The target is a DUF7768 domain-containing protein from Bacillota, possibly just one domain of it.

Target sequence: MKHEKLVYICSPLKGDVEKNILRAKRYCRFAYSKGFIPIAPHIIFTSFLDDDNQDERQDGMQMGLKLLLKCHEIWVFGDVVSEGMVIEIKMAKNYRIPIRRFNAFCDEVEGDILCLKTME

The binder is a 122-residue nanobody, which starts as: EVQLVESGGGLVQPGGSLTLSCAASGFTFSIADMAWYRQAPGKKRELVAGIFSGGLIAYMDSVKGRFTISRDNAKNSVYLQMNSLRAEDTAVYYCAADTKDSLDPLNLFSYWGQGTLVTVSS

Predicted complex (target, then binder):
């Protein structure tokens, strides 16, 4: 019953990386408190992959998408999304993985309009 | 053969409006994800707006509220209504498609039009 379903944590990383990792940990705690197993590859992979190395960046993205396909849902956090997050959202839609959206305070939000981050 | 043909670009004053159109052919339009990108001189190409199957829409933060993406599946066309134009909106605008025929998960879109120039100048 508890901690049986995997949920992919989709949230920003680029920009203020330290703040984004702290926010992502908070989102993981929120998913845990709802009885889910949070999967946050962007937190984990940054601890041992070099995002400035293009091969390692591509590998990290590919591994993250493979993990997404094993999750029961994807949870998208924040008012704005990055292009990397759009890739994850498109993959989830293509494979009919349920998508739930939350603001930065973990309140569930409705609607089909996303706001993209201005800079890549 | 996939073809994307943009039109509607031009010279416009700040605060003005333009509508870009993209006519698509050679794929099943109704299941495709469609987008507008732009590229200013010396800058990387950036995603401006996307309209995805299932009704999901994305806007770049700086254009949200000013630009509207839409599609007409009967006409195999995607549109970008641009209002309240600013000098920083000056760029070549490209129509892009994910036809879902072949997937590269690291690229959002595989097919691109030739581009249409939008110049916002006082």
């Amino acid at each position: 019953m508890k901690h049986e379903k995997l949920v992919y944590i989709c949230s920003p990383l680029k920009g203020d990386v330290e703040k984004n990792i702290l926010r992502a940990k908070r989102y993981c705690r929120f998913a845990y408190s709802k009885g889910f197993i949070p999967i946050a590859p962007h937190i984990i992979f940054t601890s041992f992959l070099d995002d400035d190395n293009q091969d390692e960046r591509q590998d990290g993205m590919q591994m993250g998408l493979k993990l997404l396909l094993k999750c029961h849902e994807i949870w998208v956090f924040g008012d704005v999304v990055s292009e990397g997050m759009v890739i994850e959202i498109k993959m989830a839609k293509n494979y009919r993985i349920p998508i739930r959206r939350f603001n930065a305070f973990c309140d569930e939000v409705e609607g089909d309009i996303l706001c993209l981050k201005t800079m890549e | 053969e996939v073809q994307l043909v943009e039109s509607g670009g031009g010279l416009v004053q700040p605060g003005g409006s333009l509508t870009l159109s993209c006519a698509a052919s050679g794929f099943t339009f109704s299941i495709a994800d469609m987008a507008w990108y732009r590229q200013a001189p010396g800058k990387k190409r950036e995603l401006v707006a996307g309209i995805f199957s299932g009704g999901l829409i994305a806007y770049m933060d700086s254009v949200k509220g000013r630009f509207t993406i839409s599609r007409d599946n009967a006409k195999n066309s995607v549109y970008l209504q641009m209002n309240s134009l600013r000098a920083e909106d000056t760029a070549v605008y490209y129509c892009a498609a994910d036809t879902k025929d072949s997937l590269d998960p690291l690229n959002l879109f595989s097919y691109w039009g030739q581009g249409t120039l939008v110049t916002v100048s006082s």

The site combines a helical face, including target Q62, V86, I87, K90, M91 and K93, with an extended stretch from D112 to T118. Numbering is sequential along each chain and follows no antibody scheme. All structures and binding effects here are model predictions, so experiments might show something different.

## Step 1: D33I

D33I, in CDR1, ranks far lower than the starting design. The aspartate forms a salt bridge with target K90, which isoleucine cannot do, and the variant has no reliable placement on the target. Losing the charge partner of that lysine is the likely cause.

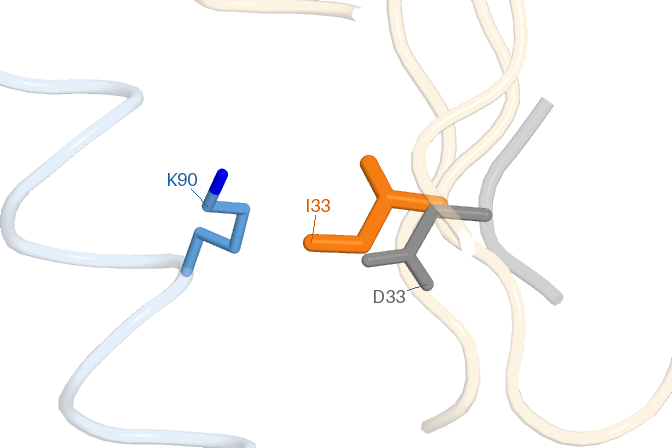
D33I beside target K90, with the old side chain in gray, the new one in orange and the target in blue. Only one of the repeated predictions is pictured each time, with dashes for its possible hydrogen bonds; the description keeps to bonds found in a majority of the models.

## Step 2: L56R

With L56R in CDR2, the nanobody is expected to be a much weaker binder. The leucine rests against target K93, D112 and L114, while the variant's binding mode is uncertain. Arginine could in principle pair with D112, but its length and charge may suit this partly hydrophobic spot poorly.

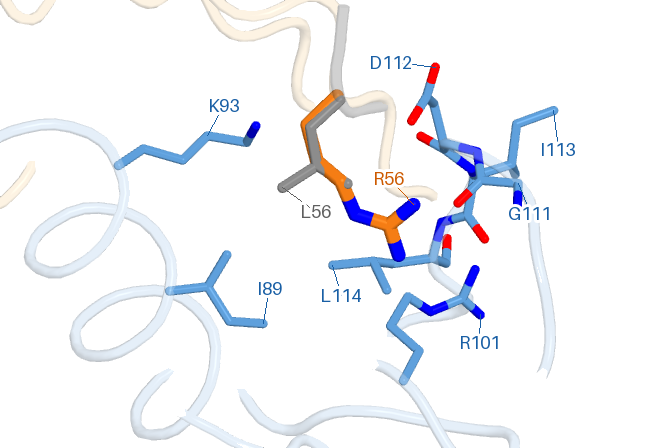
L56R laid onto the earlier design's pose, near target K93, D112 and L114.

## Step 3: G55K and L56D

The CDR2 pair G55K and L56D ranks far lower. Binder G55 only grazes target D112, and L56 lies against K93, D112 and L114; the variant cannot be placed with confidence. Aspartate may repel target D112, and lysine may restrict a turn that needs glycine, but the effects cannot be separated.

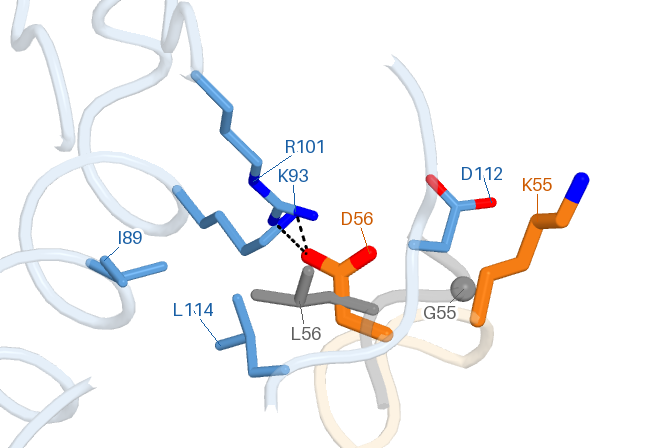
G55K and L56D, with target residues including K93, D112 and L114.

## Step 4: Y59F and L108F

Combining Y59F in CDR2 with L108F in CDR3 is expected to give a much weaker binder. Binder Y59 touches target I113 and makes backbone hydrogen bonds with L114 and L116, while binder L108 sits against target V86, I87 and K90. No dependable complex emerges. A ring at 108 may crowd the helix, although the lost hydroxyl at 59 could also matter.

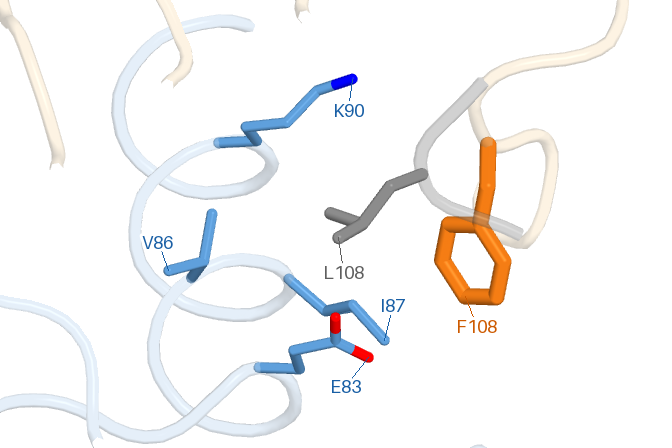
L108F laid onto the earlier design's pose, with target E83, V86, I87 and K90.

## Step 5: L56F and A58I

L56F with A58I, both in CDR2, ranks far lower, so the starting design remains the running best. Binder L56 and A58 reach target L114 and L116, respectively, and the new contacts are uncertain. Both substitutions add bulk beside the target strand, and this step alone cannot show which is responsible.

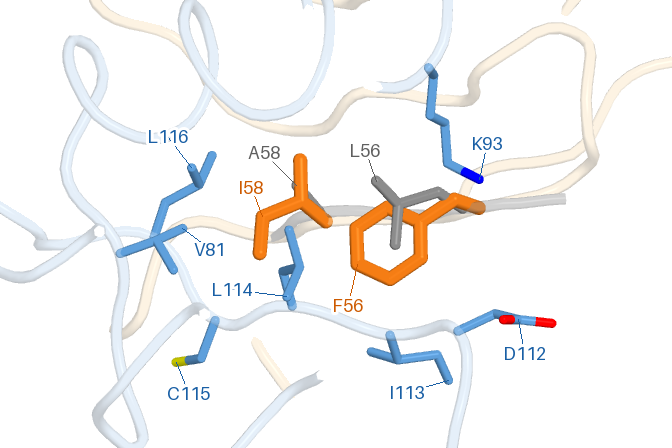
L56F and A58I laid onto the earlier design's pose, near target K93, D112, L114 and L116.

## Step 6: L103E and P105F

L103E with P105F, both in CDR3, ranks higher and becomes the running best. Binder L103 only brushes target N94 and Y95, and the glutamate makes no lasting contact. Binder P105 touches target L65 and M91, whereas the phenylalanine touches only M91. Elsewhere, binder L108 gains contact with target E83, and binder K100 loses its packing against target N94.

The ring may cover the methionine better, or glutamate may suit an exposed position better than leucine. Neither substitution can be credited alone.

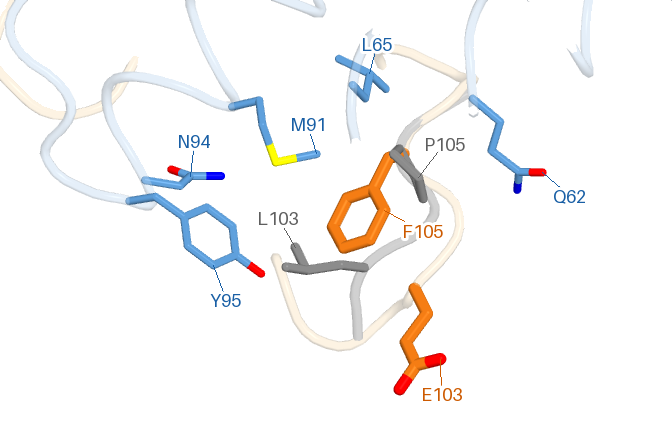
L103E and P105F, with target Q62, L65, M91, N94 and Y95.

## Step 7: A58I and K100G

Adding A58I in CDR2 and K100G in CDR3 is expected to give a stronger binder, and both are carried forward. Where alanine touches target L116, isoleucine reaches V86 and L114, plausibly filling hydrophobic space between helix and strand. The glycine gives up a hydrogen bond to target N94.

Target K93 also changes partners, leaving binder L56 for a salt bridge with D33, contact with F52 and a hydrogen bond with S53. Either substitution could drive the gain, but the tolerance of I58 here points to L56F as the likelier problem in step 5.

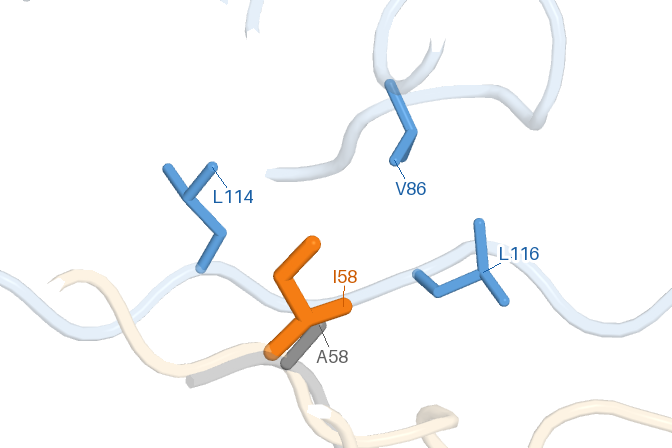
A58I, with target V86, L114 and L116.

## Step 8: F105V and F109E

The CDR3 substitutions F105V and F109E rank far lower than the running best. Binder F105 covers target M91, and binder F109 makes only glancing contact with target K90; the variant has no trustworthy placement. Valine may be too short to cover the methionine, or losing the ring at 109 may unsettle the loop.

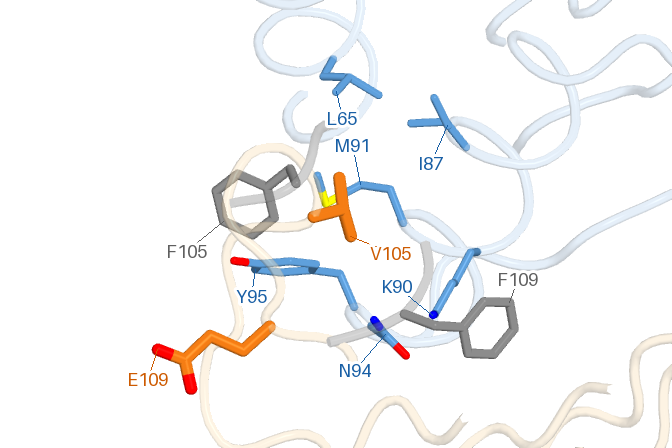
F105V and F109E laid onto the earlier design's pose, near target L65, K90 and M91.

## Step 9: F52Y and G55L

A much weaker binder is expected from F52Y with G55L in CDR2. Binder F52 nestles among target V86, K90 and K93, while binder G55 hardly reaches target D112. The new contacts are unresolved. An added hydroxyl could be costly to bury, and leucine, like lysine earlier, may strain the turn at 55.

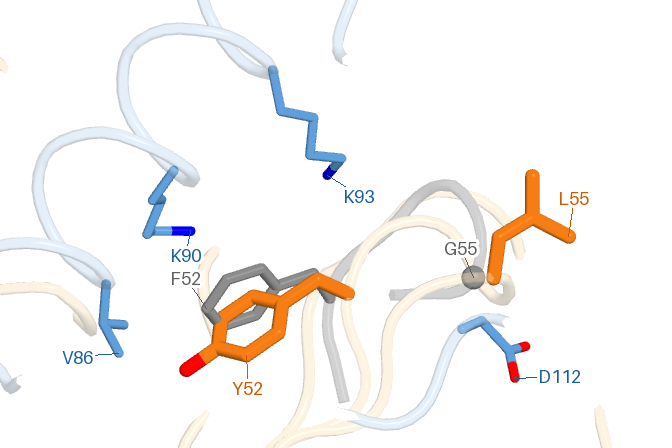
F52Y and G55L, with target V86, K90, K93 and D112.

## Step 10: I57M and L106Y

I57M in CDR2 with L106Y in CDR3 ranks lower. The methionine keeps the backbone hydrogen bonds to target D112 and L114 and adds contact with I113. The tyrosine retains leucine's contacts with target M61 and Q62 but loses Q58. With contact both gained and lost, the reason for the decline is unclear.

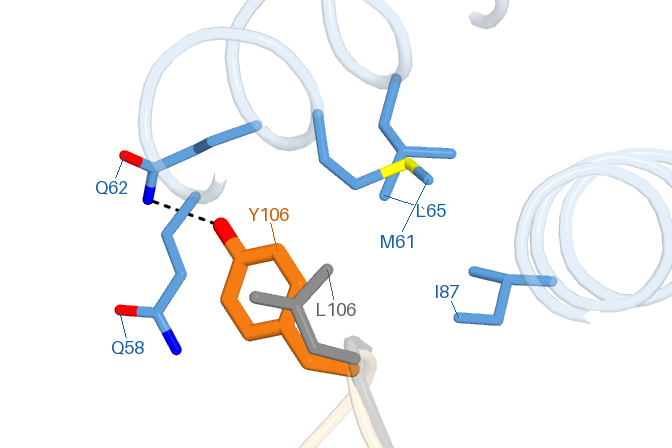
L106Y, with target Q58, M61, Q62, L65 and I87.

## Step 11: L56Y and L108N

The design carrying L56Y and L108N is expected to be a much weaker binder. Binder L56 meets target D112 and L114, and binder L108 covers target V86 and I87; how the variant would sit is unclear. Polar asparagine probably matches that hydrophobic patch poorly, and tyrosine may be too bulky at 56.

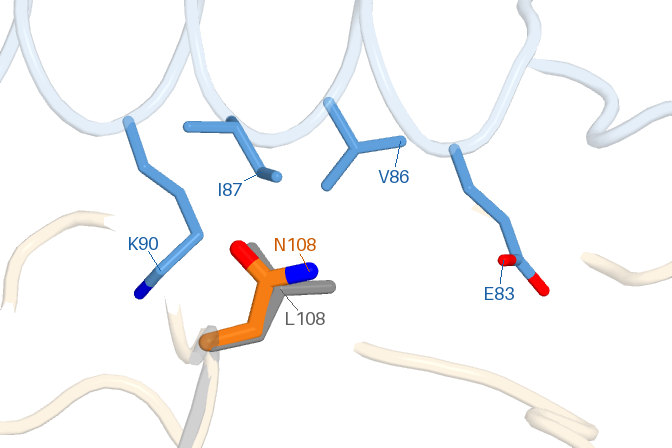
L108N, with target E83, V86, I87 and K90.

## Step 12: L56I

On its own, L56I ranks higher and joins the running best. Leucine touches target D112 and L114, whereas isoleucine keeps only L114, so the contacts do not explain the gain. One possibility is that a beta-branched side chain favors the extended backbone that CDR2 uses to pair with the target strand.

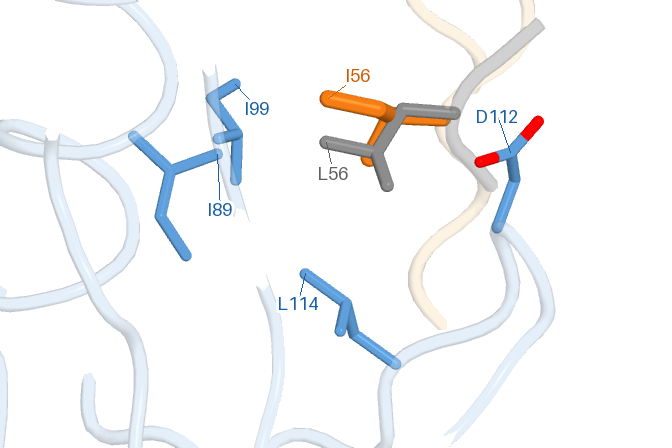
L56I, with target I89, I99, D112 and L114.

## Step 13: I58W

I58W, in CDR2, ranks far lower. The isoleucine fits against target V86 and L114, and with tryptophan the nanobody finds no convincing position. A space that accepts alanine or isoleucine is probably too small for an indole ring.

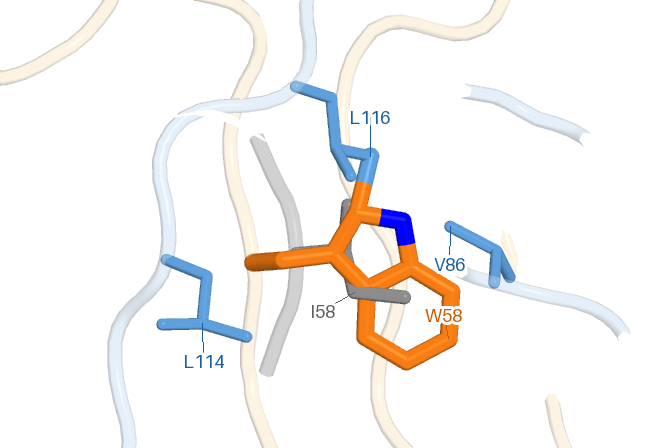
I58W, with target V86, L114 and L116.

## Step 14: S53D and Y59T

Together, S53D and Y59T in CDR2 are expected to make a much weaker binder. The serine's hydrogen bond to target K93 gives way to marginal contact, despite aspartate's complementary charge. Threonine keeps the backbone bonds to target L114 and L116 but loses tyrosine's contact with I113.

Binder I57 and I58 gain contact with target I113 and L116, respectively, while binder I56 and D98 lose packing against target L114 and K90. The backbone pairing survives, which suggests that it needs side-chain support.

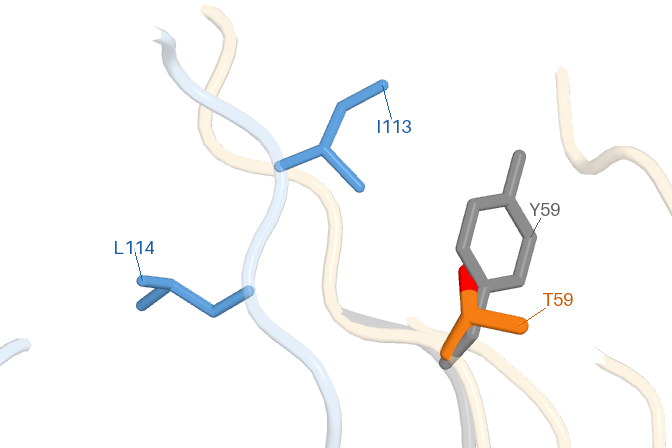
Y59T, with target I113 and L114.

## Step 15: I57W and I58Y

The adjacent substitutions I57W and I58Y rank far lower. Binder I57 bonds through its backbone to target D112 and L114, and binder I58 contacts target V86 and L114; the variant yields no reliable contacts. Crowding by a ring at 58 would agree with step 13, though tryptophan at 57 may contribute.

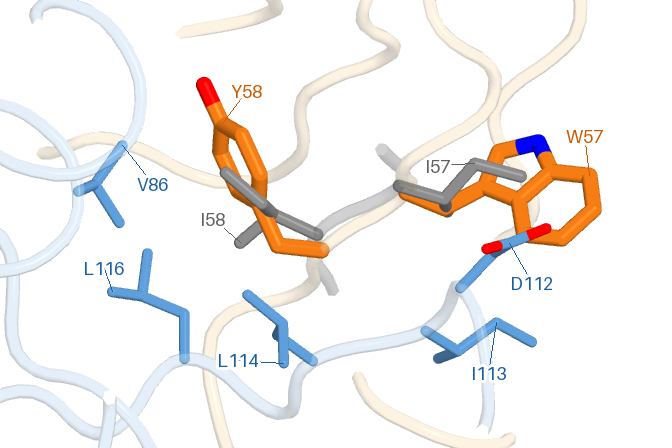
I57W and I58Y, with target V86, D112, I113, L114 and L116.

## Step 16: I56L and L108H

With I56L and L108H, the nanobody is expected to be a much weaker binder. Binder I56 touches target L114 and binder L108 covers target V86 and I87, but the variant's placement is doubtful. Leucine at 56 undoes step 12, yet it is tolerated in earlier designs, so the polar histidine ring probably accounts for most of the drop.

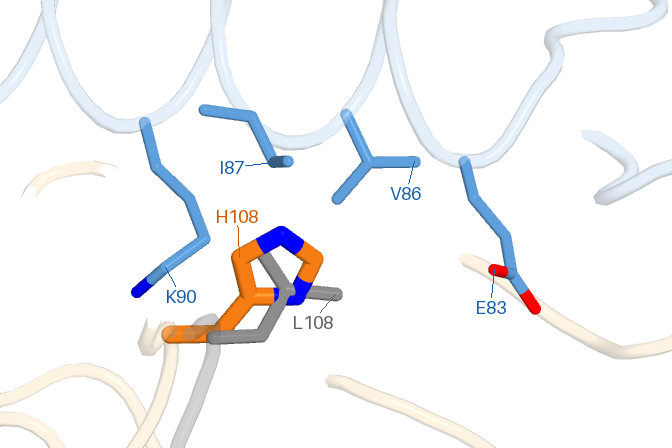
L108H, with target E83, V86, I87 and K90.

## The overall best design

The design from step 12 is the overall best, carrying L56I, A58I, K100G, L103E and P105F. It ranks far higher than the start, and its interface is predicted with moderate confidence.

Final sequence: EVQLVESGGGLVQPGGSLTLSCAASGFTFSIADMAWYRQAPGKKRELVAGIFSGGIIIYMDSVKGRFTISRDNAKNSVYLQMNSLRAEDTAVYYCAADTGDSEDFLNLFSYWGQGTLVTVSS

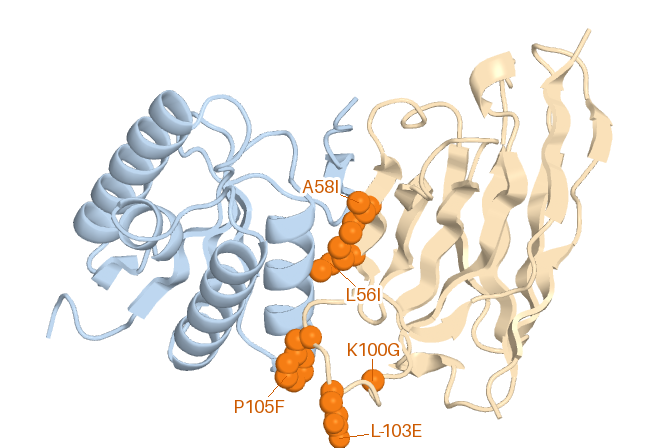
The final complex, with the target in pale blue, the binder in pale orange and side chains that differ from the start as orange spheres.

## What this target wants from a binder

The predictions favor a binder that pairs its backbone, at positions 57, 59 and 61, with target D112, L114 and L116. Along this pairing they favor medium-sized aliphatic side chains, with isoleucine at binder 56 and 58, and the best design keeps Y59 against target I113.

On the helical face, the favored arrangement gives target K90 and K93 acidic and polar partners in binder D33, D98 and S53, with F52 lying alongside. CDR3 supplies hydrophobic cover: binder L108 on target V86 and I87, binder F105 on target M91, and binder L106 by target M61.

The clearest things to avoid, each tested alone, are replacing the acid at binder 33 with a hydrophobic residue, arginine at 56 and tryptophan at 58. Paired substitutions argue less directly against aromatic or acidic residues at 56, polar or aromatic residues at 108, and replacing G55.